# A minibinder interface on a Hymenobacter N-acetyltransferase

A loop phenylalanine marks this site on the target, an N-acetyltransferase from Hymenobacter, where it belongs to a hydrophobic patch bordered by charged residues. The binder is a helical design of 63 residues. All structures and outcomes here are computed, with a prediction model judging each variant in place of an assay.

Target sequence: MLHLLPYHAATHEAAVLALFHSNVPRYFTAPEEADLLRYLRTGLPYFVAVETPDEAAEEDPTGTVVAAAGYALDDDQVDLTWDLVHAGRHGQGLGRLLTEFRLQEAARLFPHQPVQVETSQLTAGFYQKLGFRLLETQPDYWAPDLDLCRLQYEPLAATR

Starting binder: MDFSELYNYVANLFKENPDISREEFEEKVAYGLKILEGSPEYTEEFKKFFYKTVEYLRKEFDQ

The two are predicted to dock like this:
Amino acid sequence: MLHLLPYHAATHEAAVLALFHSNVPRYFTAPEEADLLRYLRTGLPYFVAVETPDEAAEEDPTGTVVAAAGYALDDDQVDLTWDLVHAGRHGQGLGRLLTEFRLQEAARLFPHQPVQVETSQLTAGFYQKLGFRLLETQPDYWAPDLDLCRLQYEPLAATR
Amino acid sequence: MDFSELYNYVANLFKENPDISREEFEEKVAYGLKILEGSPEYTEEFKKFFYKTVEYLRKEFDQ
Repeated sequence: MLHLLPYHAATHEAAVLALFHSNVPRYFTAPEEADLLRYLRTGLPYFVAVETPDEAAEEDPTGTVVAAAGYALDDDQVDLTWDLVHAGRHGQGLGRLLTEFRLQEAARLFPHQPVQVETSQLTAGFYQKLGFRLLETQPDYWAPDLDLCRLQYEPLAATR
Repeated sequence: MDFSELYNYVANLFKENPDISREEFEEKVAYGLKILEGSPEYTEEFKKFFYKTVEYLRKEFDQ
């Protein structure tokens, strides 16, 4: 069973850090842990995907955090923030689940505003398959051979 | 009230009551703002985000 829940620092901070560590060094550098902690402590919207072993009761305290992601506003632009999927769980639709959820929330709360994400050339294709358009690249931005890829999702035009 | 609780309180006002009146909406927003502004624990980043979210929610009543 997979449950999408709001992030709570008292409950989830250590588990989210474990997701981050599972992705070092391939997708993140070790110094970025401080940046993640700073973000997690802002209180900006963040969410965790929790997996339980069975079809369980209404609440299961033994669930495992397998993915996390959030969003923020920069002026009127929605930014997707800190997309983390446990390295052993990549390619199983967890990133898509969290991205589609955040796109739905952005459309509901901030209608007609663009949604952006900053990532690397390693993951830009994932967002492109979900309908994001590549806007900008910068070589060696994050580290040698780790480029910035900035992508944007345009909300559908509405007849209102 | 923690960050997620306060955020979800305001972010879901229309989702939980699609027929909410302007008056009830503003009363609930005022309650959320009182909590936000009465506690030093909320970060400046969260406050800025919360105010912007309220701004967008208010546009829902824009005719």

Initially, binder helix 3 places Phe49 against target Leu44, Pro45, Tyr71, Leu73 and Phe110, while helix 1 reaches target Pro45, Arg108 and Leu109. Each round alters the incumbent, the best binder so far. Changes come in groups, so no outcome can be assigned to any one of them.

## The hydrophobic patch and its borders

Round 1 introduces S4L, E45H and F49I, and predicted binding is sharply reduced. No reliable complex emerges, leaving only the old contacts as a guide. Isoleucine may cover the patch less fully than the Phe49 ring, and leucine lacks the hydroxyl of binder Ser4, which hydrogen-bonds to the backbone of target Tyr7.

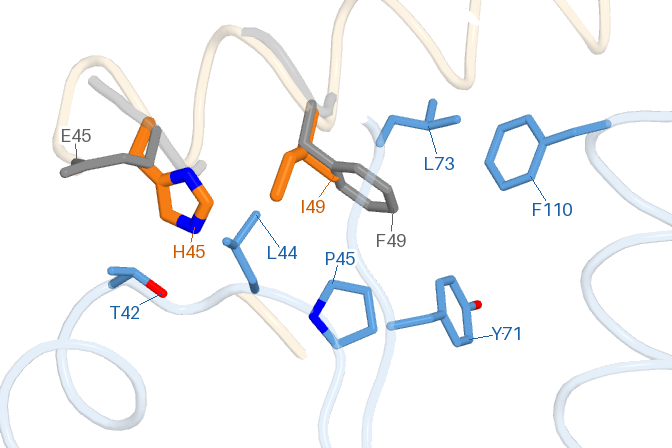
F49I and E45H overlaid on the earlier pose near target Thr42, Leu44 and Phe110, with old side chains gray, new ones orange and target residues blue. Only one of the repeated predictions is pictured each time, with dashes for its possible hydrogen bonds; some don't hold up in repeat predictions, and the text doesn't count them.

In round 2, F49L, Y56K and L57E are predicted to be strongly deleterious. The binder's placement is uncertain. Its Tyr56 had packed against target Phe110 and Gln113 and hydrogen-bonded to Asp76 and Gln113; lysine could pair with the aspartate but offers no ring for packing.

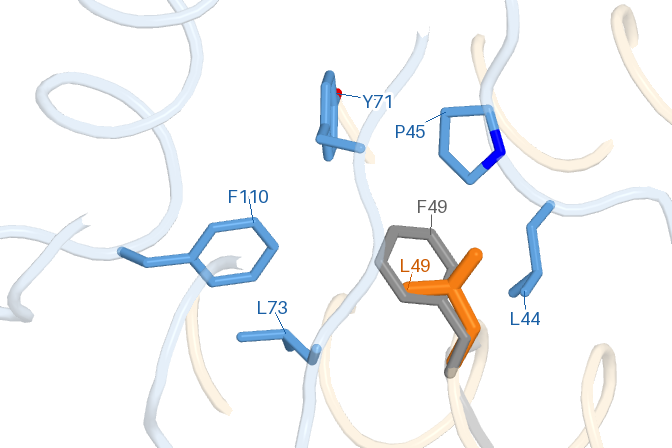
F49L overlaid on the earlier pose, with target Leu44, Tyr71 and Phe110.

Round 3 combines A11L, F49E and Y56H and ranks far worse, without a dependable binding mode. Burying glutamate in the patch would cost it its hydration, and leucine may crowd the spot where binder Ala11 meets target Leu109.

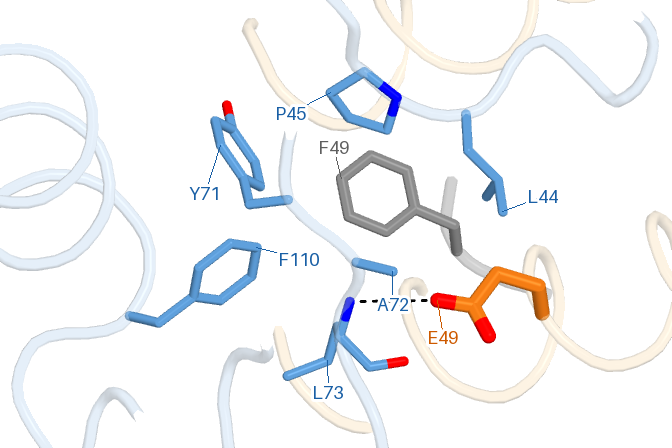
F49E beside target Pro45, Leu73 and Phe110.

E45Q, K52F and L57V, in round 4, are predicted to weaken binding greatly. The model cannot settle on an arrangement. Binder Lys52 had rested on target Leu73 and formed a salt bridge with Asp76, and phenylalanine could replace only the nonpolar part of that role.

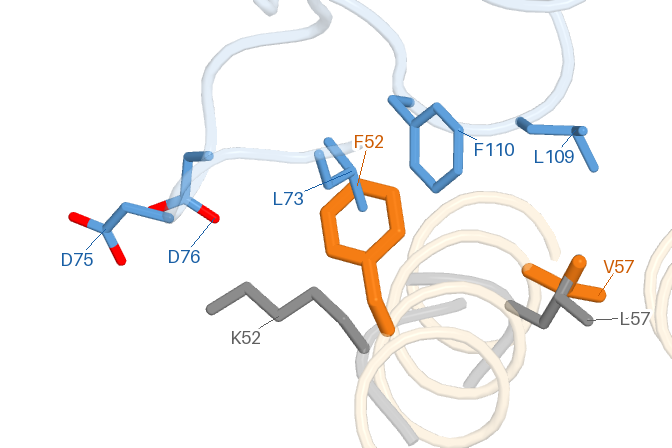
K52F and L57V overlaid on the earlier pose, near target Leu73, Asp76 and Leu109.

With K15Q, T43N and F46V in round 5, predicted binding falls steeply. Binder Gln15 trades a like-charge encounter with target Arg108 for a hydrogen bond, and Val46 shifts its packing from target Gly43 to Thr42 and Leu44. However, Asn43 loses the threonine's packing and hydrogen bond at target Thr42, and the binder's N-terminal hydrogen bonds disappear. These losses may outweigh the relief of repulsion.

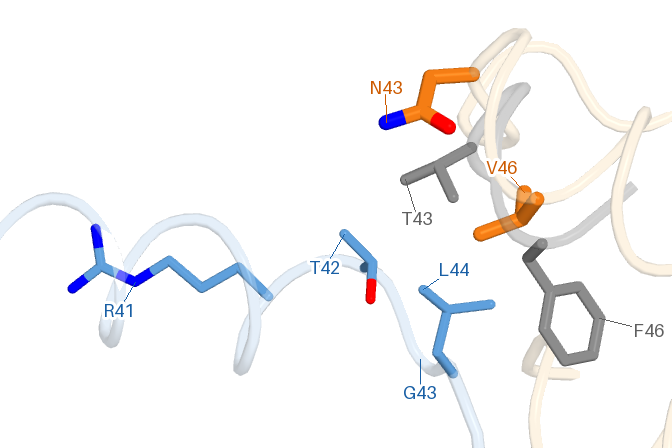
F46V and T43N beside target Thr42, Gly43 and Leu44.

Round 6 tests K15R, E45D and F49K, which rank much worse. No trustworthy interface is modelled. Lysine would bring charge into the hydrophobic patch, while binder Arg15 would still face target Arg108 with like charge.

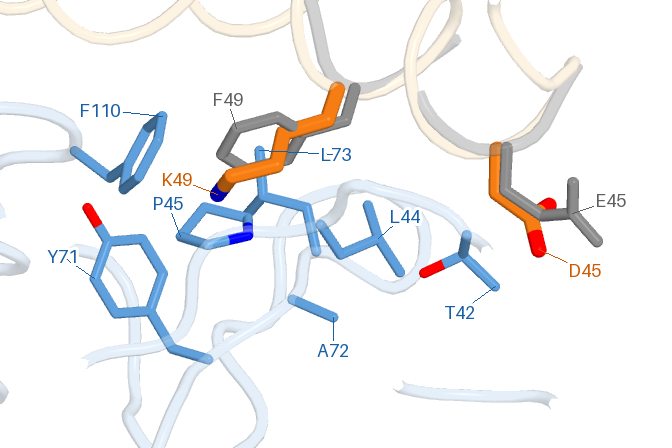
F49K and E45D overlaid on the earlier pose, near target Thr42, Tyr71 and Phe110.

D2T, N12D and F49W make up round 7 and are predicted to be highly deleterious. Binder Asp12 gains a salt bridge with target Arg108, but Thr2 gives up the hydrogen bond to target His8. Trp49 keeps target Leu44, Pro45 and Leu73 while losing Tyr71 and Phe110, and binder Lys52 and Tyr56 lose their bonds to target Asp76. The larger ring may seat helix 3 differently.

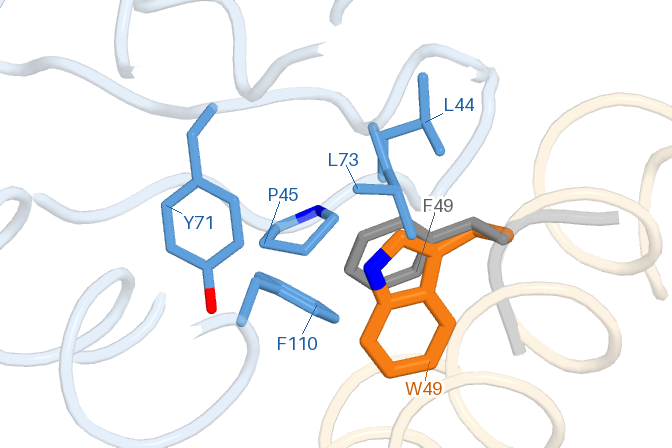
F49W with target Leu44, Tyr71, Leu73 and Phe110.

For round 8, N12W, F49T and Y56T, predicted binding is greatly reduced. The binder shifts, and its Trp12 leaves target Arg108 for Phe101. Thr49 hydrogen-bonds to the backbone of target Leu73 but misses Leu44 and Tyr71, while Thr56 contacts target Leu109 in place of Asp76, Phe110 and Gln113. The small threonines seem unable to span what the rings covered.

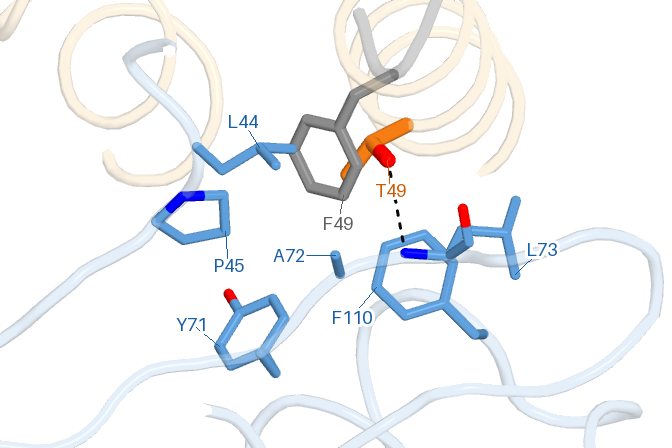
F49T among target Pro45, Leu73 and Phe110.

Round 9, comprising E45K, F49Y and L57T, ranks far below the incumbent. The predicted docking is unreliable. Tyrosine preserves the ring at binder position 49, though its hydroxyl could be costly to bury, and the charge reversal beside target Thr42 may also matter.

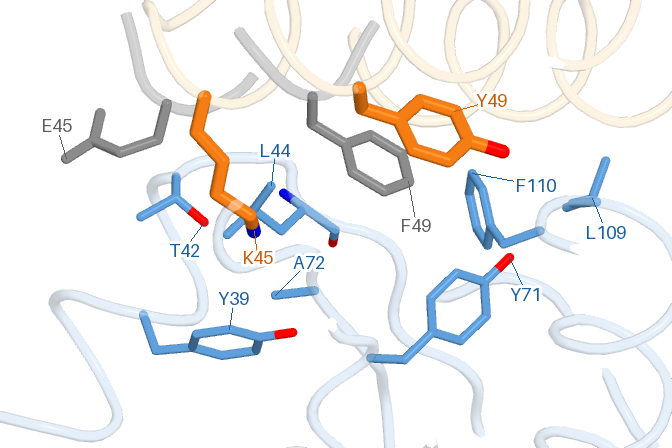
F49Y and E45K overlaid on the earlier pose, near target Thr42, Tyr71 and Phe110.

## The rims of the site

In round 10, E45H, F46T and L57W are predicted to weaken binding severely, and no clear binding mode remains. Binder Glu45 and Phe46 had lain against target Thr42 and Gly43. Glycine leaves its backbone accessible to a flat ring, a fit threonine may not reproduce.

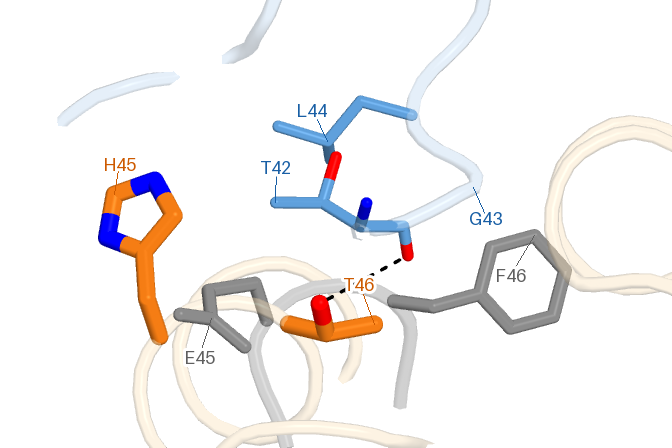
E45H and F46T beside target Thr42, Gly43 and Leu44.

Y7Q, F46N and K52R rank much worse in round 11. The complex is too uncertain for new contacts to be read. Arginine retains the charge suited to target Asp76, but the other changes replace rings that rested on target Pro45 and Gly43 with polar amides.

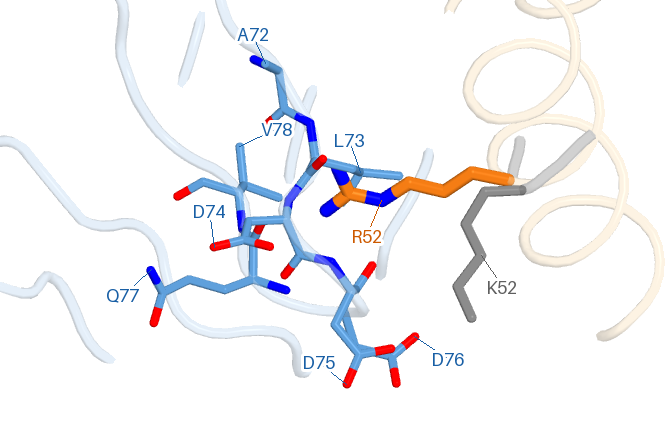
K52R overlaid on the earlier pose, near target Leu73, Asp75 and Asp76.

Round 12 brings F3D, E45A and Y56F, with a large drop in predicted binding. The binder finds no convincing position. Aspartate is a poor substitute for the ring of binder Phe3 on target Thr42 and Gly43, and Phe56 cannot hydrogen-bond through its side chain to target Asp76 or Gln113.

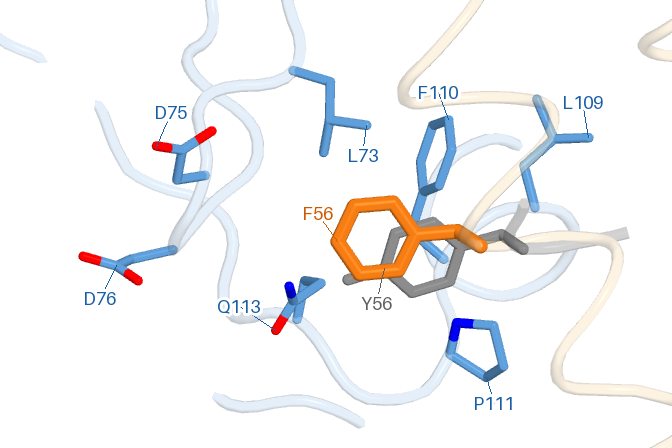
Y56F with target Asp76, Phe110 and Gln113.

F3E, E45Y and Y56H are predicted to be strongly deleterious in round 13, again without a credible complex. As in round 12, an acid replaces binder Phe3, suggesting that negative charge may be unwelcome near target Gly43. Both rounds also alter binder positions 45 and 56, so this is tentative.

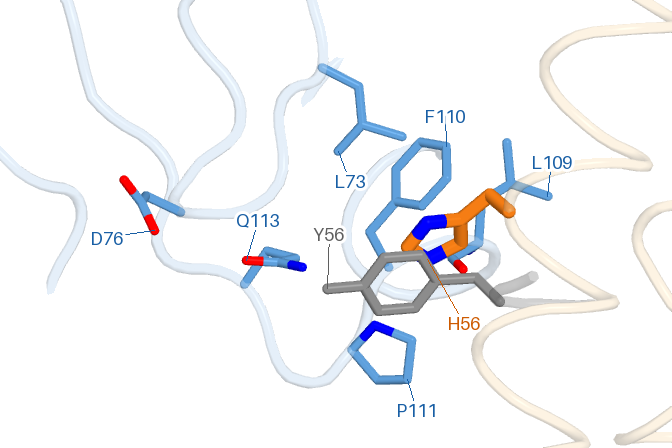
Y56H near target Asp76, Phe110 and Gln113.

Round 14 applies D2L, Y56F and L57I, and predicted binding is markedly reduced. Binder Leu2 packs against target His8 instead of hydrogen-bonding, and Ile57 contacts target Leu109 more fully. Phe56 keeps its packing on target Phe110 and Gln113 but lacks the tyrosine's hydrogen bonds. The added nonpolar contact apparently fails to repay the lost polar ones.

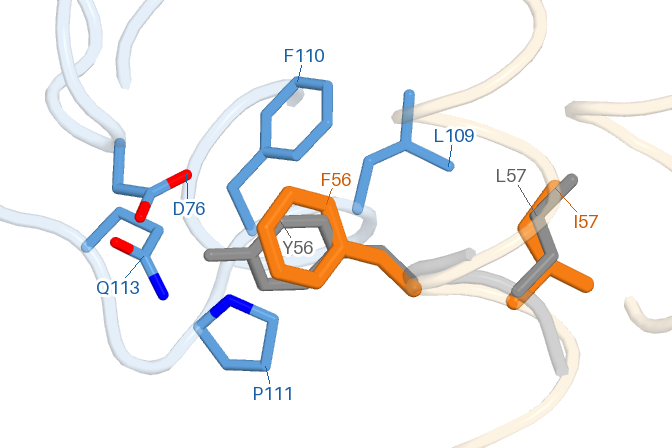
Y56F and L57I with target Asp76, Leu109 and Phe110.

## Helix 1 and the far end of helix 3

The round 15 variant, F3I, Y7F and N12T, ranks far worse. Binder Phe7 packs on target Pro45 and Tyr71, replacing a hydrogen bond to the latter. Ile3 retains target Gly43 but loses Thr42, Thr12 only grazes target Arg108, and the N-terminal hydrogen bonds vanish. Helix 1 may be held more loosely as a result.

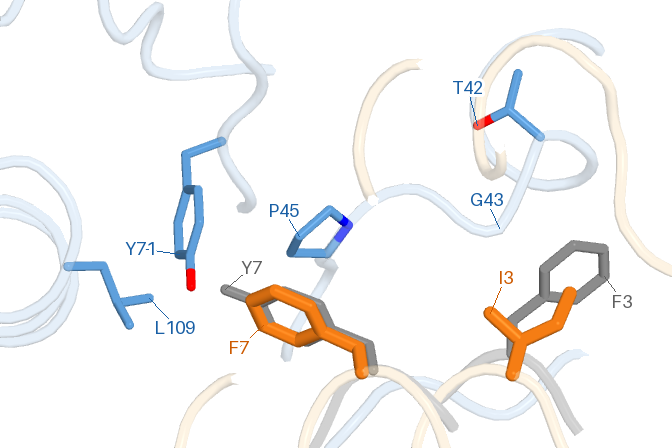
Y7F and F3I beside target Gly43, Pro45 and Tyr71.

D2Y, F46Y and Y56V, in round 16, are predicted to weaken binding substantially. No arrangement is modelled with confidence. Valine at binder position 56 is probably too short to cover target Phe110 and Gln113, and it offers Asp76 no polar partner.

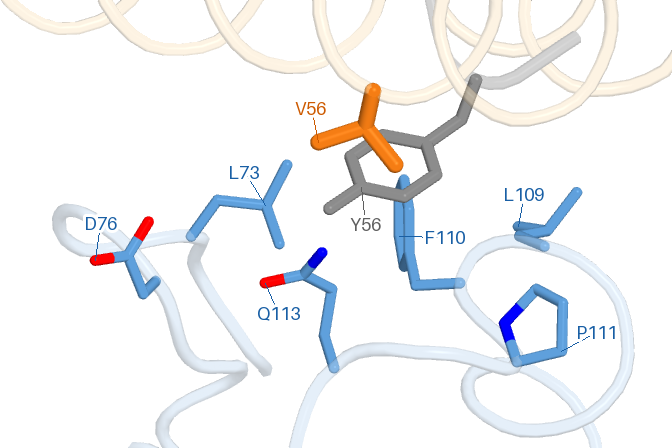
Y56V near target Asp76, Phe110 and Gln113.

Round 17 combines S4P, Y7F and Y56H, and predicted binding is improved. Binder Pro4 exchanges the serine's hydrogen bond for packing on target Pro6 and His8; proline is also often well accommodated at the start of a helix. Phe7 packs on target Pro45 and Tyr71. His56 keeps a ring against target Phe110 and Gln113, though without the tyrosine's hydrogen bonds. The like-charge approach of binder Lys15 to target Arg108 also disappears.

Y7F and Y56H each appeared in poorly ranked variants earlier, so those failures did not rule them out. This variant becomes the incumbent, and all its changes carry forward.

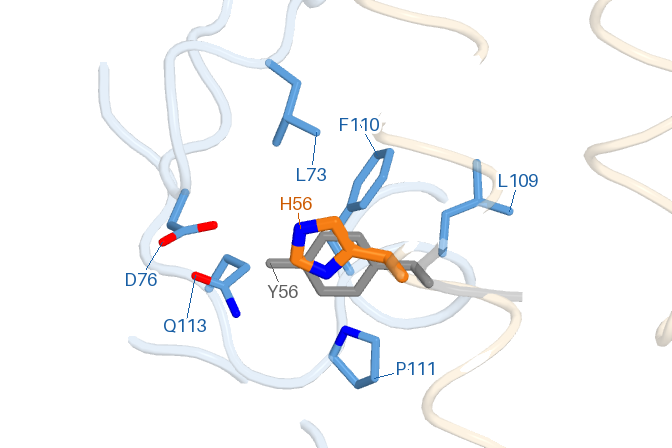
Y56H with target Asp76, Phe110 and Gln113.

In round 18, F3H, F14I and E60R are predicted to be beneficial. Binder His3 retains target Gly43 but loses Thr42, while neither Ile14 nor Arg60 makes a lasting target contact. Binder Lys15 returns to target Arg108, now also packing against it, and Pro4 and Phe46 lose target Pro6 and Gly43, respectively. The contacts do not explain the gain. These changes are also kept in the new incumbent.

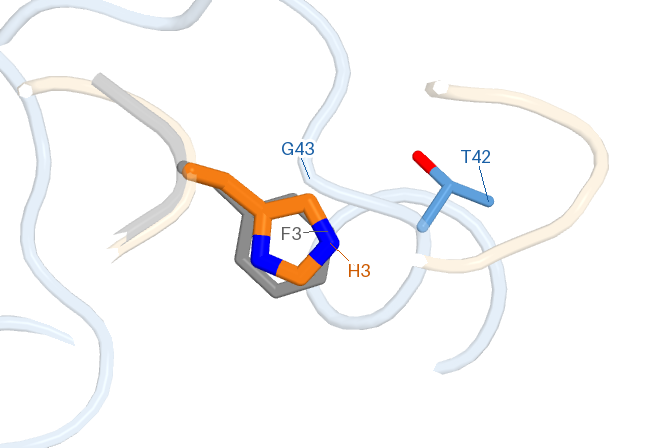
F3H beside target Thr42 and Gly43.

Round 19 introduces F49L, T53I and H56F and ranks far worse. The binder shifts, with Leu49 losing target Tyr71 and Phe110, although Ile53 still packs on Phe110. In the incumbent, His56 now hydrogen-bonds to target Asp76; Phe56 loses this bond and the contact with Gln113. Binder Lys52 also loses its salt bridge. Poorer coverage of the patch and weaker pairing at its edge plausibly act together.

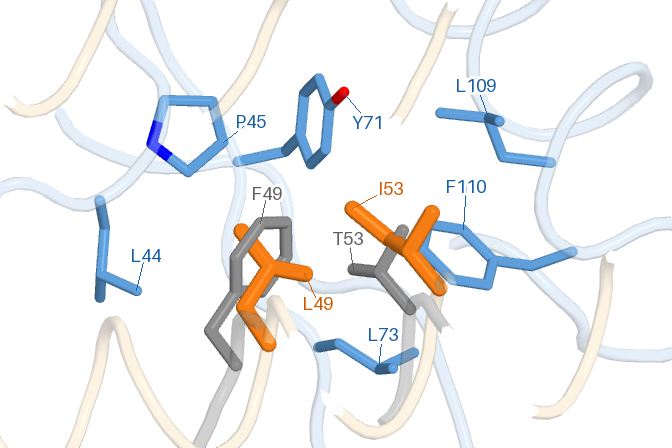
F49L and T53I with target Tyr71, Leu73 and Phe110.

## The complete interface

The best design is that of round 18, carrying F3H, S4P, Y7F, F14I, Y56H and E60R. It ranks far better than the start, and its interface is predicted with confidence.

Final binder: MDHPELFNYVANLIKENPDISREEFEEKVAYGLKILEGSPEYTEEFKKFFYKTVEHLRKRFDQ

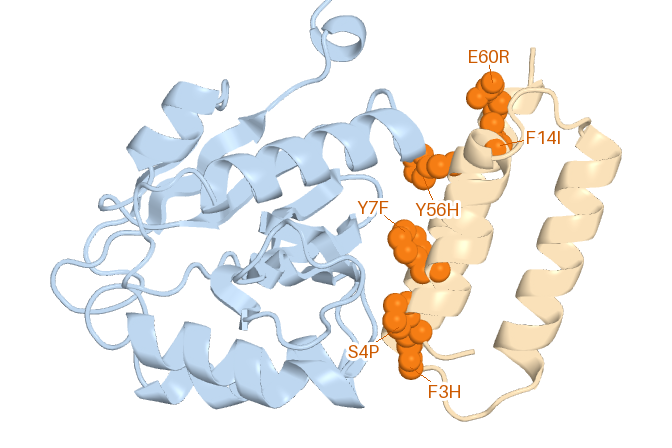
The final complex, with the target pale blue, the binder pale orange and side chains that differ from the start as orange spheres.

The predictions favor phenylalanine at binder position 49, spanning target Leu44, Pro45, Tyr71, Leu73 and Phe110. Every variant replacing it ranks far worse, though always alongside other changes. Binder Phe7 and Thr53 extend the packing, and a small Ala11 fits against target Leu109.

At the edge, the favored designs pair binder Lys52 with target Asp76 and place a ring capable of hydrogen bonding, histidine or tyrosine, at position 56 against target Phe110. They retain binder Asp2, Thr43 and Asn12 as hydrogen-bond partners for target His8, Thr42 and Arg108, respectively, with Glu45 resting on target Thr42. The best also sets Pro4 on target His8 and a ring at position 3 on target Gly43.

The predictions argue against charged, smaller or bulkier residues at binder position 49, acids at position 3, and purely nonpolar side chains at position 56. They also caution against fixing one charge pair while sacrificing packing and hydrogen bonds elsewhere, since the best design tolerates binder Lys15 near target Arg108 and binder Glu55 near target Asp76.